# Charges and greasy patches: a nanobody meets a bacterial caspase

How do you cover a surface where acidic and basic side chains sit among greasy ones? Burying the greasy parts usually helps, but burying a charge without a partner is costly. That is the problem posed by this site, a mix of helix, strand and loop on a caspase family protein from Enterobacteriaceae.

The target, possibly one domain of the protein: AETRVALVLGSGTYQTNPLPNALNNAGLIAQTLRDLGFSTVEGADLPQAELRGAVANFMTKVREAGPDSIIFVYLSGLGLQHD

The starting nanobody: QVKLEESGGGLVQAGGSLRLSCAASERRSRIYLMAWFRQAPGAEREFVAVIHWFDGDTYYADSVKGRFTISRDNAKVTVYLQMNNLKREDTAVYFCAVGSYFTDYDKPEFYKYWGQGTQVTVSS

The two are predicted to dock like this:
């Protein structure tokens, strides 16, 4: 079976609508990827140190997955620059 | 910074039940996962259960599946662990933990904030 690895980093829109079942686009993508069997690394508005950690963790997963794996990356930059 | 406060531990007979609670003292955008870990004397901290804060998906260690249920109350920023059919091997200090992003959720190194722990003792 092929290994599936994803990185999903989105805006912090959960903060403005903190309902338990409300998801923004990044959240819906992450949930869909998990349902499709992806090993995901996901975050929202991560501070720089945690962002580095998440990216490093993702890169380790990619290296371990090998050359025939499926790699998916979703990044939303708008929330990171908001203000 | 997230401060975590566990409660509900105690002494219980094998086959019994306990319900643990963990309340975050402050609502923060950095709560992505809330999890329970446990540590028996002389052992490493072991994953028990986790809930994805936003979508409510749950994951369990094999040793507790079907016996333990994690749930949340978003209004109180609180997670619960309902522990049924308790066994001697469930004896441990139970810790609540918060992760700020989703990854290998069963690894303690990916959780930044930890509670002080609550003791669960299962007697025969």
């Amino acid at each position: 079976a092929e290994t599936r690895v994803a990185l999903v980093l989105g805006s912090g829109t959960y903060q403005t609508n903190p309902l338990p079942n409300a998801l923004n686009n990044a959240g819906l993508i992450a949930q869909t990827l998990r349902d499709l069997g992806f090993s995901t690394v996901e975050g929202a508005d991560l501070p720089q140190a945690e962002l580095r950690g998440a990216v490093a963790n993702f890169m380790t997963k990619v290296r371990e997955a090998g050359p025939d794996s499926i790699i998916f990356v979703y990044l939303s930059g708008l929330g990171l620059q908001h203000d | 910074q997230v401060k975590l406060e566990e409660s509900g531990g105690g002494l219980v007979q094998a086959g019994g039940s306990l319900r643990l609670s963990c309340a975050a003292s402050e609502r923060r955008s950095r709560i992505y996962l809330m999890a329970w870990f446990r540590q028996a004397p002389g052992a490493e901290r072991e994953f028990v259960a986790v809930i994805h804060w936003f979508d409510g998906d749950t994951y369990y260690a094999d040793s507790v599946k079907g016996r333990f249920t994690i749930s949340r109350d978003n209004a109180k920023v609180t997670v619960y662990l309902q522990m049924n059919n308790l066994k001697r091997e469930d004896t441990a200090v139970y810790f609540c933990a918060v992760g700020s992003y989703f990854t290998d959720y069963d690894k303690p190194e990916f959780y930044k904030y930890w509670g002080q722990g609550t003791q669960v003792t299962v007697s025969s």

Every structure and binding outcome here comes from a computer prediction, and none is measured. Residues are numbered sequentially along each chain, without an antibody scheme. Mutations are always in the nanobody, and each candidate is built on the running best, initially the starting design.

## 1. F54Y+D57W

In the CDR2 loop, F54 rests against target Y14, and D57 forms a salt bridge with target R34. Is F54Y+D57W a good idea or a bad idea for binding?

Result: A bad idea; predicted binding drops. Y54 finds no lasting partner, and W57 lies against R34. Tryptophan can cover an arginine but cannot balance its charge, which may be part of the cost.

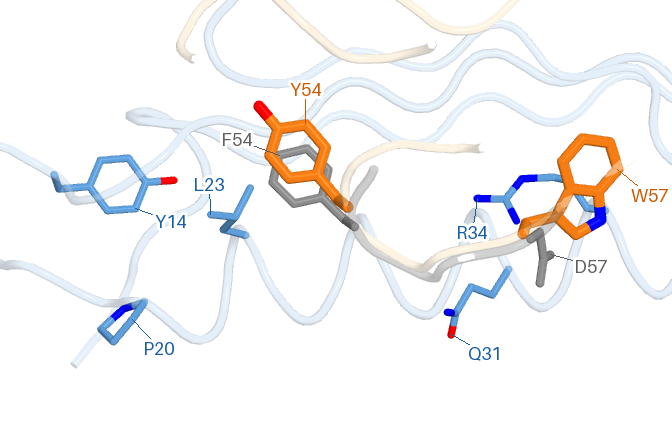
F54Y+D57W near target Y14 and R34, with old side chains gray, new ones orange and target residues blue. Throughout, dashed lines are the polar contacts of just the one model drawn; a bond that most other predictions lack is treated as absent in the text.

## 2. F102I+F110S

In CDR3, F102 touches target R34 and E42, and its backbone hydrogen-bonds to that of E42. F110 leans on target N57. Can this variant out-bind the running best?

Result: No, it is predicted to fall far short. The model cannot place the nanobody reliably, so there are no new contacts to read. The lost rings may have supplied both contact surface and support for the loop.

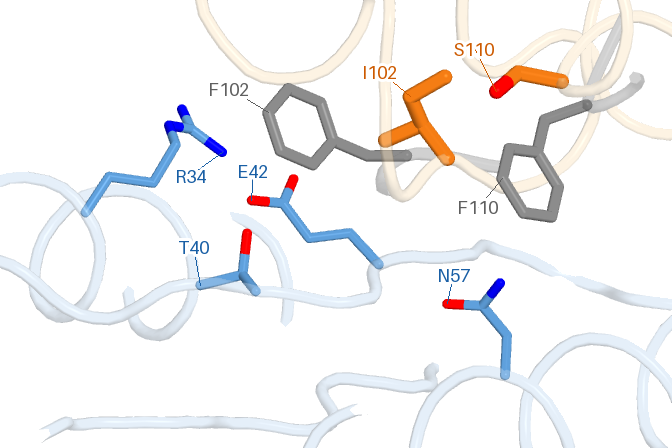
F102I+F110S with target R34, E42 and N57.

## 3. F54Y+D55G

F54 sits against target Y14, while its CDR2 neighbor D55 touches target L23 and Q31 and pairs with R34. What's the effect of F54Y+D55G on binding?

Result: Strongly negative, by prediction. Y54 moves to target L19 and A44, G55 holds on to nothing, and distant F110 leaves target N57. Glycine may loosen CDR2, though the tyrosine could also be responsible.

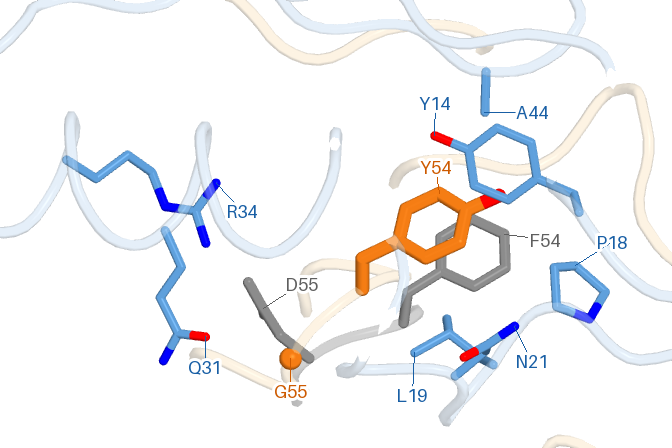
F54Y+D55G with target Y14, L19, R34 and A44.

## 4. D55S+K112N

D55 forms a salt bridge with target R34, as does CDR3's K112 with target E50. Good idea or bad idea to make both neutral?

Result: A bad idea, as computed affinity falls. S55 only grazes target L23 and R34, and N112 hardly reaches E50. The likely cost is giving up charge pairs with nothing gained in return.

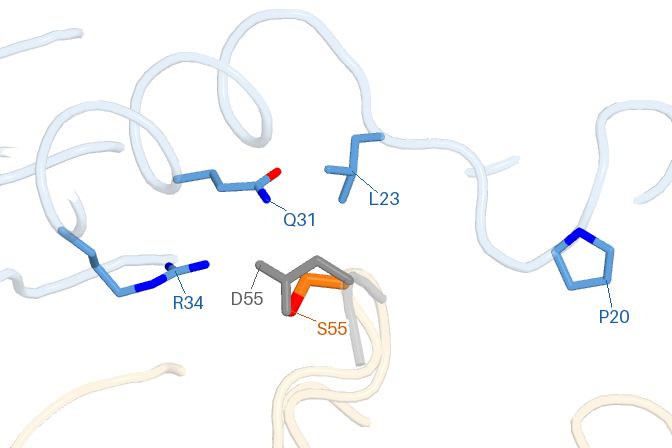
D55S with target L23, Q31 and R34.

## 5. S29N+Y59W

S29 in CDR1 has no regular target partner, and Y59 in CDR2 just brushes target R34. Can S29N+Y59W out-bind the running best?

Result: Yes, it is predicted to, and it becomes the running best. N29 stays clear of the target, while W59 settles against R34. A broad indole suits arginine's flat, positive end, so W59 is the likelier contributor, though it is not tested alone.

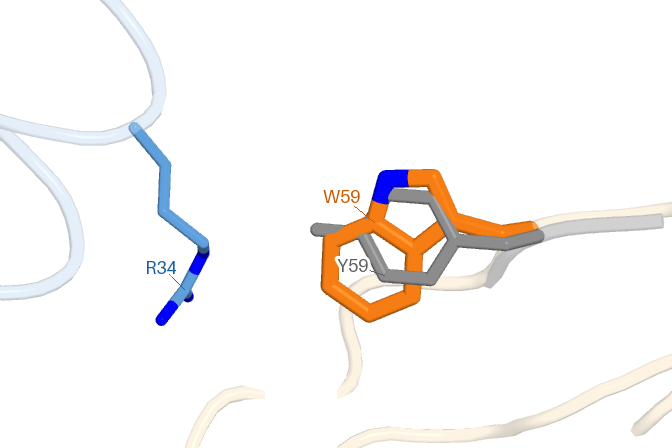
Y59W beside target R34.

## 6. R27I+Y32N

In CDR1, R27 makes no consistent target contact. Y32 hydrogen-bonds to target E42 and lies along E42 and G43. What does R27I+Y32N do to binding?

Result: The predicted effect is strongly negative. I27 is also unengaged, and N32 hydrogen-bonds to the backbone of target A44. N29 and R30 pick up contacts along target A44, D45 and P47, while D55 leaves target Q31. Asparagine may be too small to replace tyrosine's coverage of the strand.

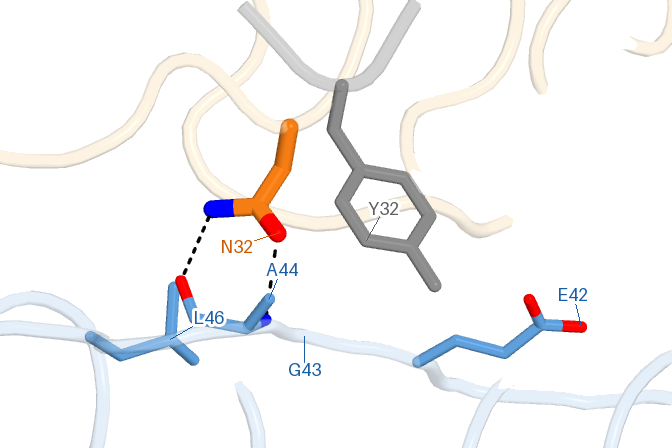
Y32N with target E42, G43 and A44.

## 7. R30T+Y101S

R30 in CDR1 hydrogen-bonds to the backbone of target D45. Y101 in CDR3 nestles against target V41, L46 and A54. Is shrinking both a good idea?

Result: A very bad one; modelled binding drops steeply, and no dependable complex emerges. Serine probably leaves that hydrophobic patch uncovered, though losing R30 may matter too.

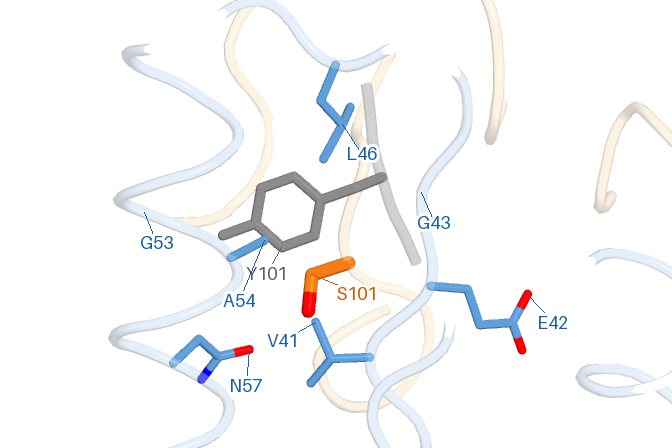
Y101S with target V41, L46 and A54, the variant overlaid on the earlier design's pose.

## 8. Y32R+D55K

Y32 lies along target E42 and G43, hydrogen-bonding to E42. D55 touches target Q31 and pairs with R34. Can a variant with positive charges at both positions out-bind the running best?

Result: Yes, predicted affinity rises, and this becomes the running best, keeping N29 and W59. R32 forms a salt bridge with target E50, while K55 only skims target L28 and Q31. The nanobody's I31 now meets target A44, and W53 covers E42 and G43. The new charge pair and the renewed coverage of the strand plausibly outweigh what is lost, but neither mutation can be credited alone.

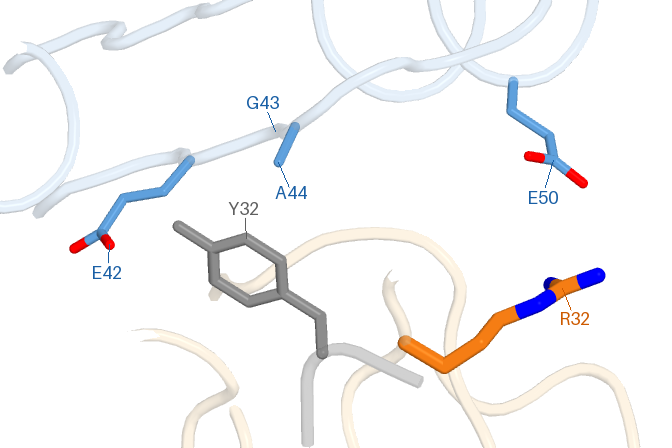
Y32R with target E42, G43 and E50.

## 9. F102Y+F110L

F102 still lies against target R34 and E42, bonded to the E42 backbone, and F110 touches target N57. What's the effect of these conservative swaps?

Result: Strongly negative in the prediction, with no trustworthy binding arrangement. As in candidate 2, both phenylalanines change together, so either could be the sensitive one. The fit may leave little room for an added hydroxyl or a different shape.

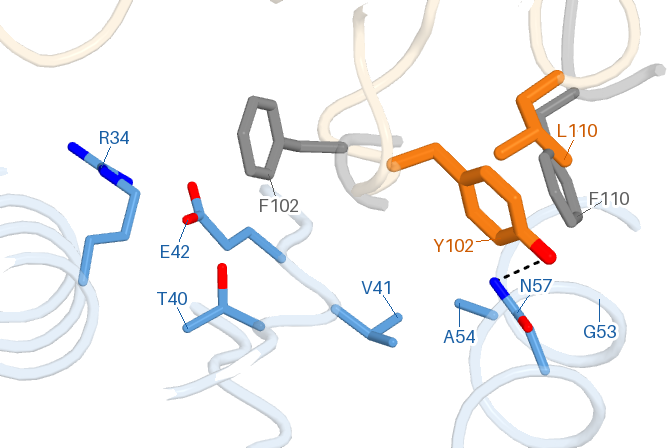
F102Y+F110L with target R34, E42 and N57.

## 10. R27K+D57N

R27 remains without a target partner. D57 hydrogen-bonds to target Q31 and forms a salt bridge with R34. Good idea or bad idea?

Result: A bad idea; expected binding weakens. K27 stays unengaged, and the nanobody's N57 makes a neutral hydrogen bond to R34. R30 also slips from target P47, and F54 from Q31. Together with candidate 1, this suggests that position 57 benefits from a negative charge.

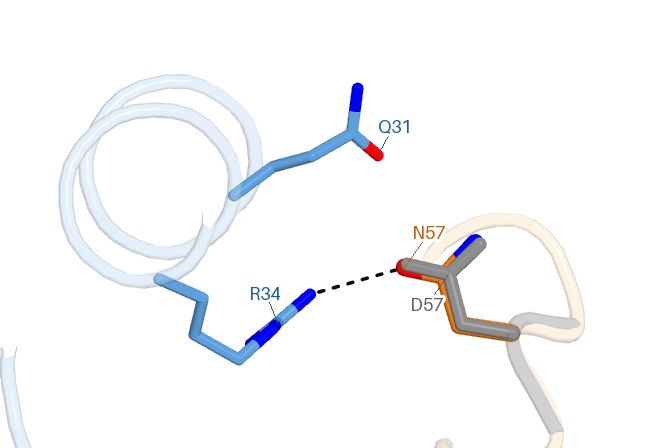
D57N with target Q31 and R34.

## 11. R32K+K55M

R32 pairs with target E50, while K55 lightly brushes target L28 and Q31. Can R32K+K55M out-bind the running best?

Result: No, it trails far behind in the model. K32 turns to target A44, touching it and hydrogen-bonding to its backbone, and M55 meets target G27. I31 loses A44, and W53 loses target E42 and G43. Lysine keeps the charge, but arginine's reach and forked tip may be what holds E50.

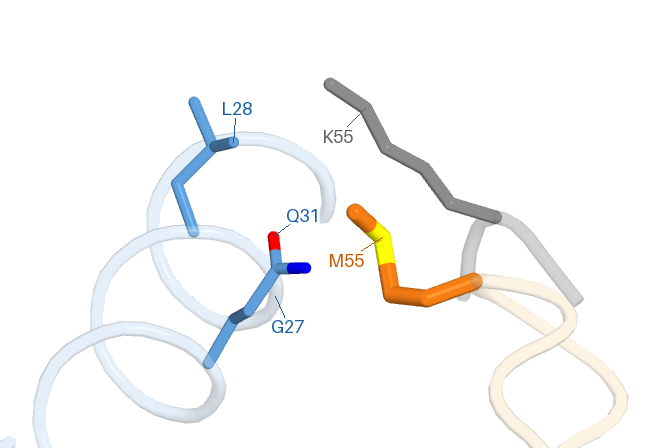
K55M with target G27, L28 and Q31.

## 12. F54Y+S100T

F54 now lies along a target helix, at N24, G27, L28 and Q31. S100 in CDR3 touches and hydrogen-bonds to target E50. What's the effect of adding a hydroxyl to one and a methyl to the other?

Result: Strongly negative for computed binding. The nanobody shifts, putting Y54 against target Y14, and T100 touches E50 without the hydrogen bond. R32 trades E50 for target A44, D45 and L46, while I31 loses A44 and H52 its bond to target E42. Either addition may crowd a close fit.

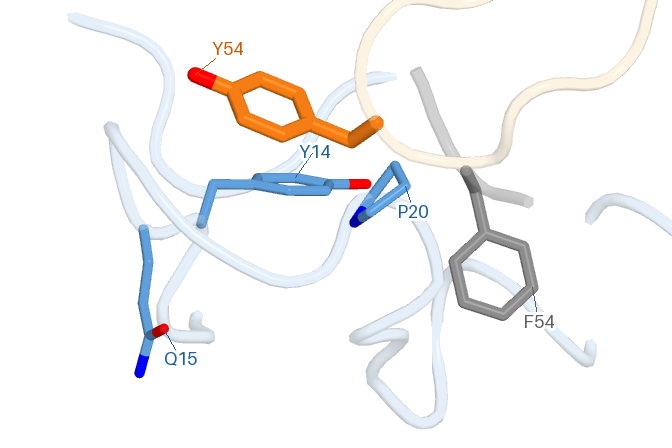
F54Y with target Y14, Q15 and P20, the old binder overlaid on the new pose.

## 13. Y101W+T103D

Y101 touches target V41, L46, G53, A54 and N57, and hydrogen-bonds to the G53 backbone. Nearby in CDR3, T103 touches and hydrogen-bonds to target N57. Is Y101W+T103D a good idea for binding?

Result: No, predicted binding drops sharply, and the model settles on no convincing complex. Tryptophan may overfill tyrosine's niche, or aspartate may bring a poorly partnered charge into the interface.

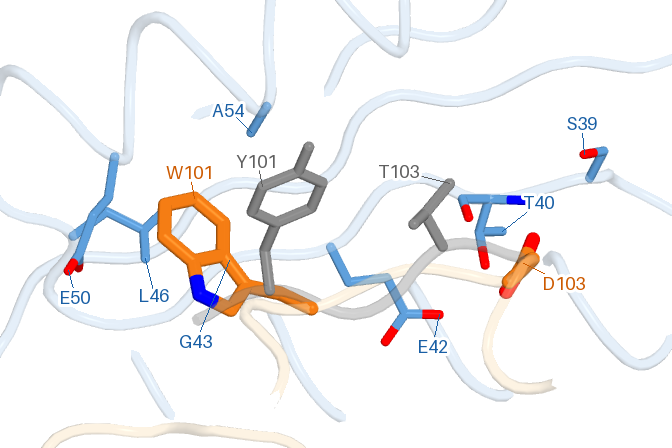
Y101W+T103D with target E42, L46 and A54, the variant overlaid on the earlier design's pose.

## 14. I31E+H52N

I31 in CDR1 rests on target A44, and H52 in CDR2 hydrogen-bonds to target E42. Can this variant out-bind the running best?

Result: No, it is expected to fall well short, and its placement is uncertain. Glutamate could be repelled by acidic target residues such as D45 and E50, and the shorter asparagine may miss E42.

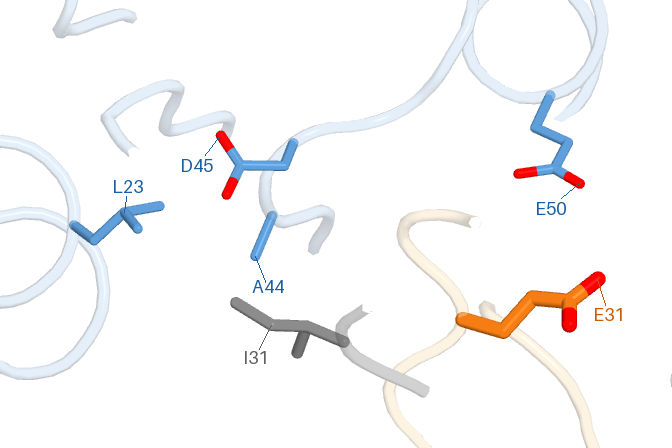
I31E with target A44, D45 and E50, the variant overlaid on the earlier design's pose.

## 15. R30Y+T103V

R30 now touches target P47 and forms a salt bridge with E50. T103 hydrogen-bonds to target N57. What's the effect of R30Y+T103V?

Result: Strongly negative, the model predicts. Y30 keeps P47 but has no charge for E50, and V103, lacking a hydroxyl, moves to target V41. R32 also loses E50, which K112 takes up, while Y101 trades its snug contact with N57 for a hydrogen bond. These substitutes apparently cannot repay the lost polar interactions.

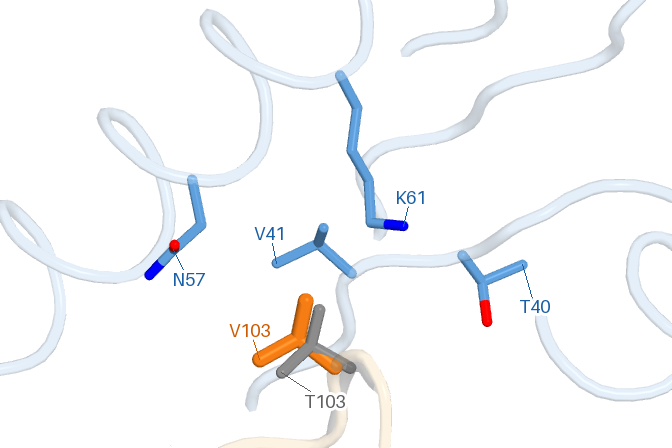
T103V with target V41, N57 and K61.

## 16. R30Y+K55G

R30 bridges to target E50 and touches P47, while K55 makes only glancing contact with target L28 and Q31. Good idea or bad idea to replace both?

Result: A bad idea; predicted affinity falls a long way. Y30 lies against target L46 and P47, and G55 has no partner. Again K112 takes E50 as R32 lets go, and I31 and W53 lose target A44 and E42, respectively. The repeat suggests that R30 helps hold R32 in place, though glycine may add to the loss.

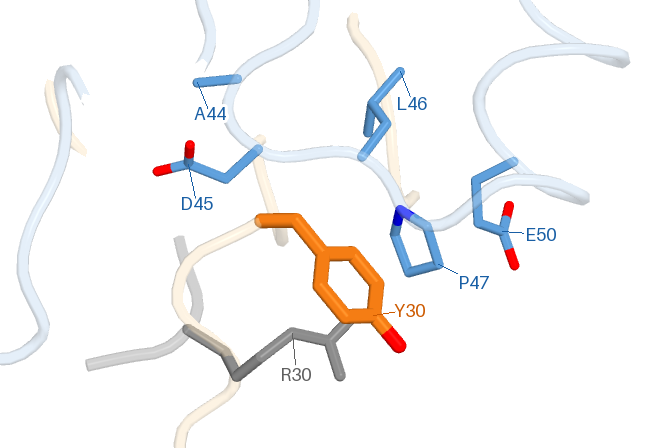
R30Y with target L46, P47 and E50, the old binder overlaid on the new pose.

## What this target wants

The best design is candidate 8, carrying S29N+Y32R+D55K+Y59W. Its interface is modelled with confidence, and it is predicted to bind far better than the starting nanobody.

Its sequence: QVKLEESGGGLVQAGGSLRLSCAASERRNRIRLMAWFRQAPGAEREFVAVIHWFKGDTWYADSVKGRFTISRDNAKVTVYLQMNNLKREDTAVYFCAVGSYFTDYDKPEFYKYWGQGTQVTVSS

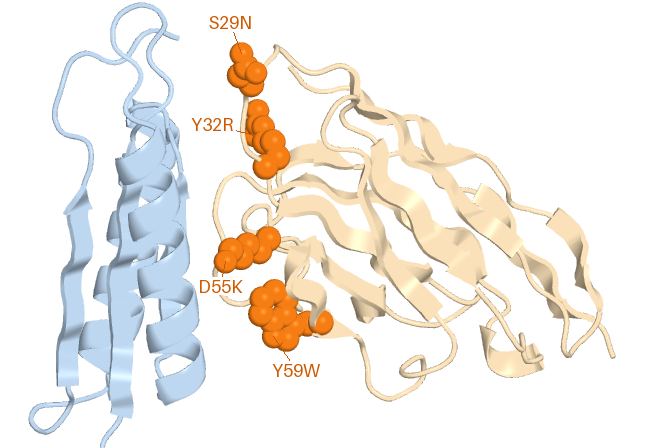
The final complex, with the target pale blue, the binder pale orange and side chains that differ from the start as orange spheres.

The predictions favor matching each target charge locally. Target E50 suits arginines at nanobody positions 30 and 32, with a small hydrogen-bonding serine at 100. Target R34 suits an aspartate at 57, accompanied by the rings of W59 and F102. The nanobody's D104 pairs with target K61, though no candidate tests that position.

Between the charges, they favor closely fitted side chains. The nanobody's Y101 covers the hydrophobic patch at target V41, L46 and A54, and F54 lies along the helix around target G27. I31 and W53 cover the strand from target E42 to A44, with H52 and the F102 backbone bonding to E42. T103 offers target N57 a hydroxyl, and F110 offers it a ring.

Since mutations always come in pairs, individual preferences remain inferences. Still, the predictions argue against removing the charges at 30 and 57, resizing Y101, replacing F102 and F110 together, or putting glycine at 55 or an acid at 31. Even mild-looking swaps deserve caution: F54Y, R32K and S100T appear only in candidates with weaker predicted binding.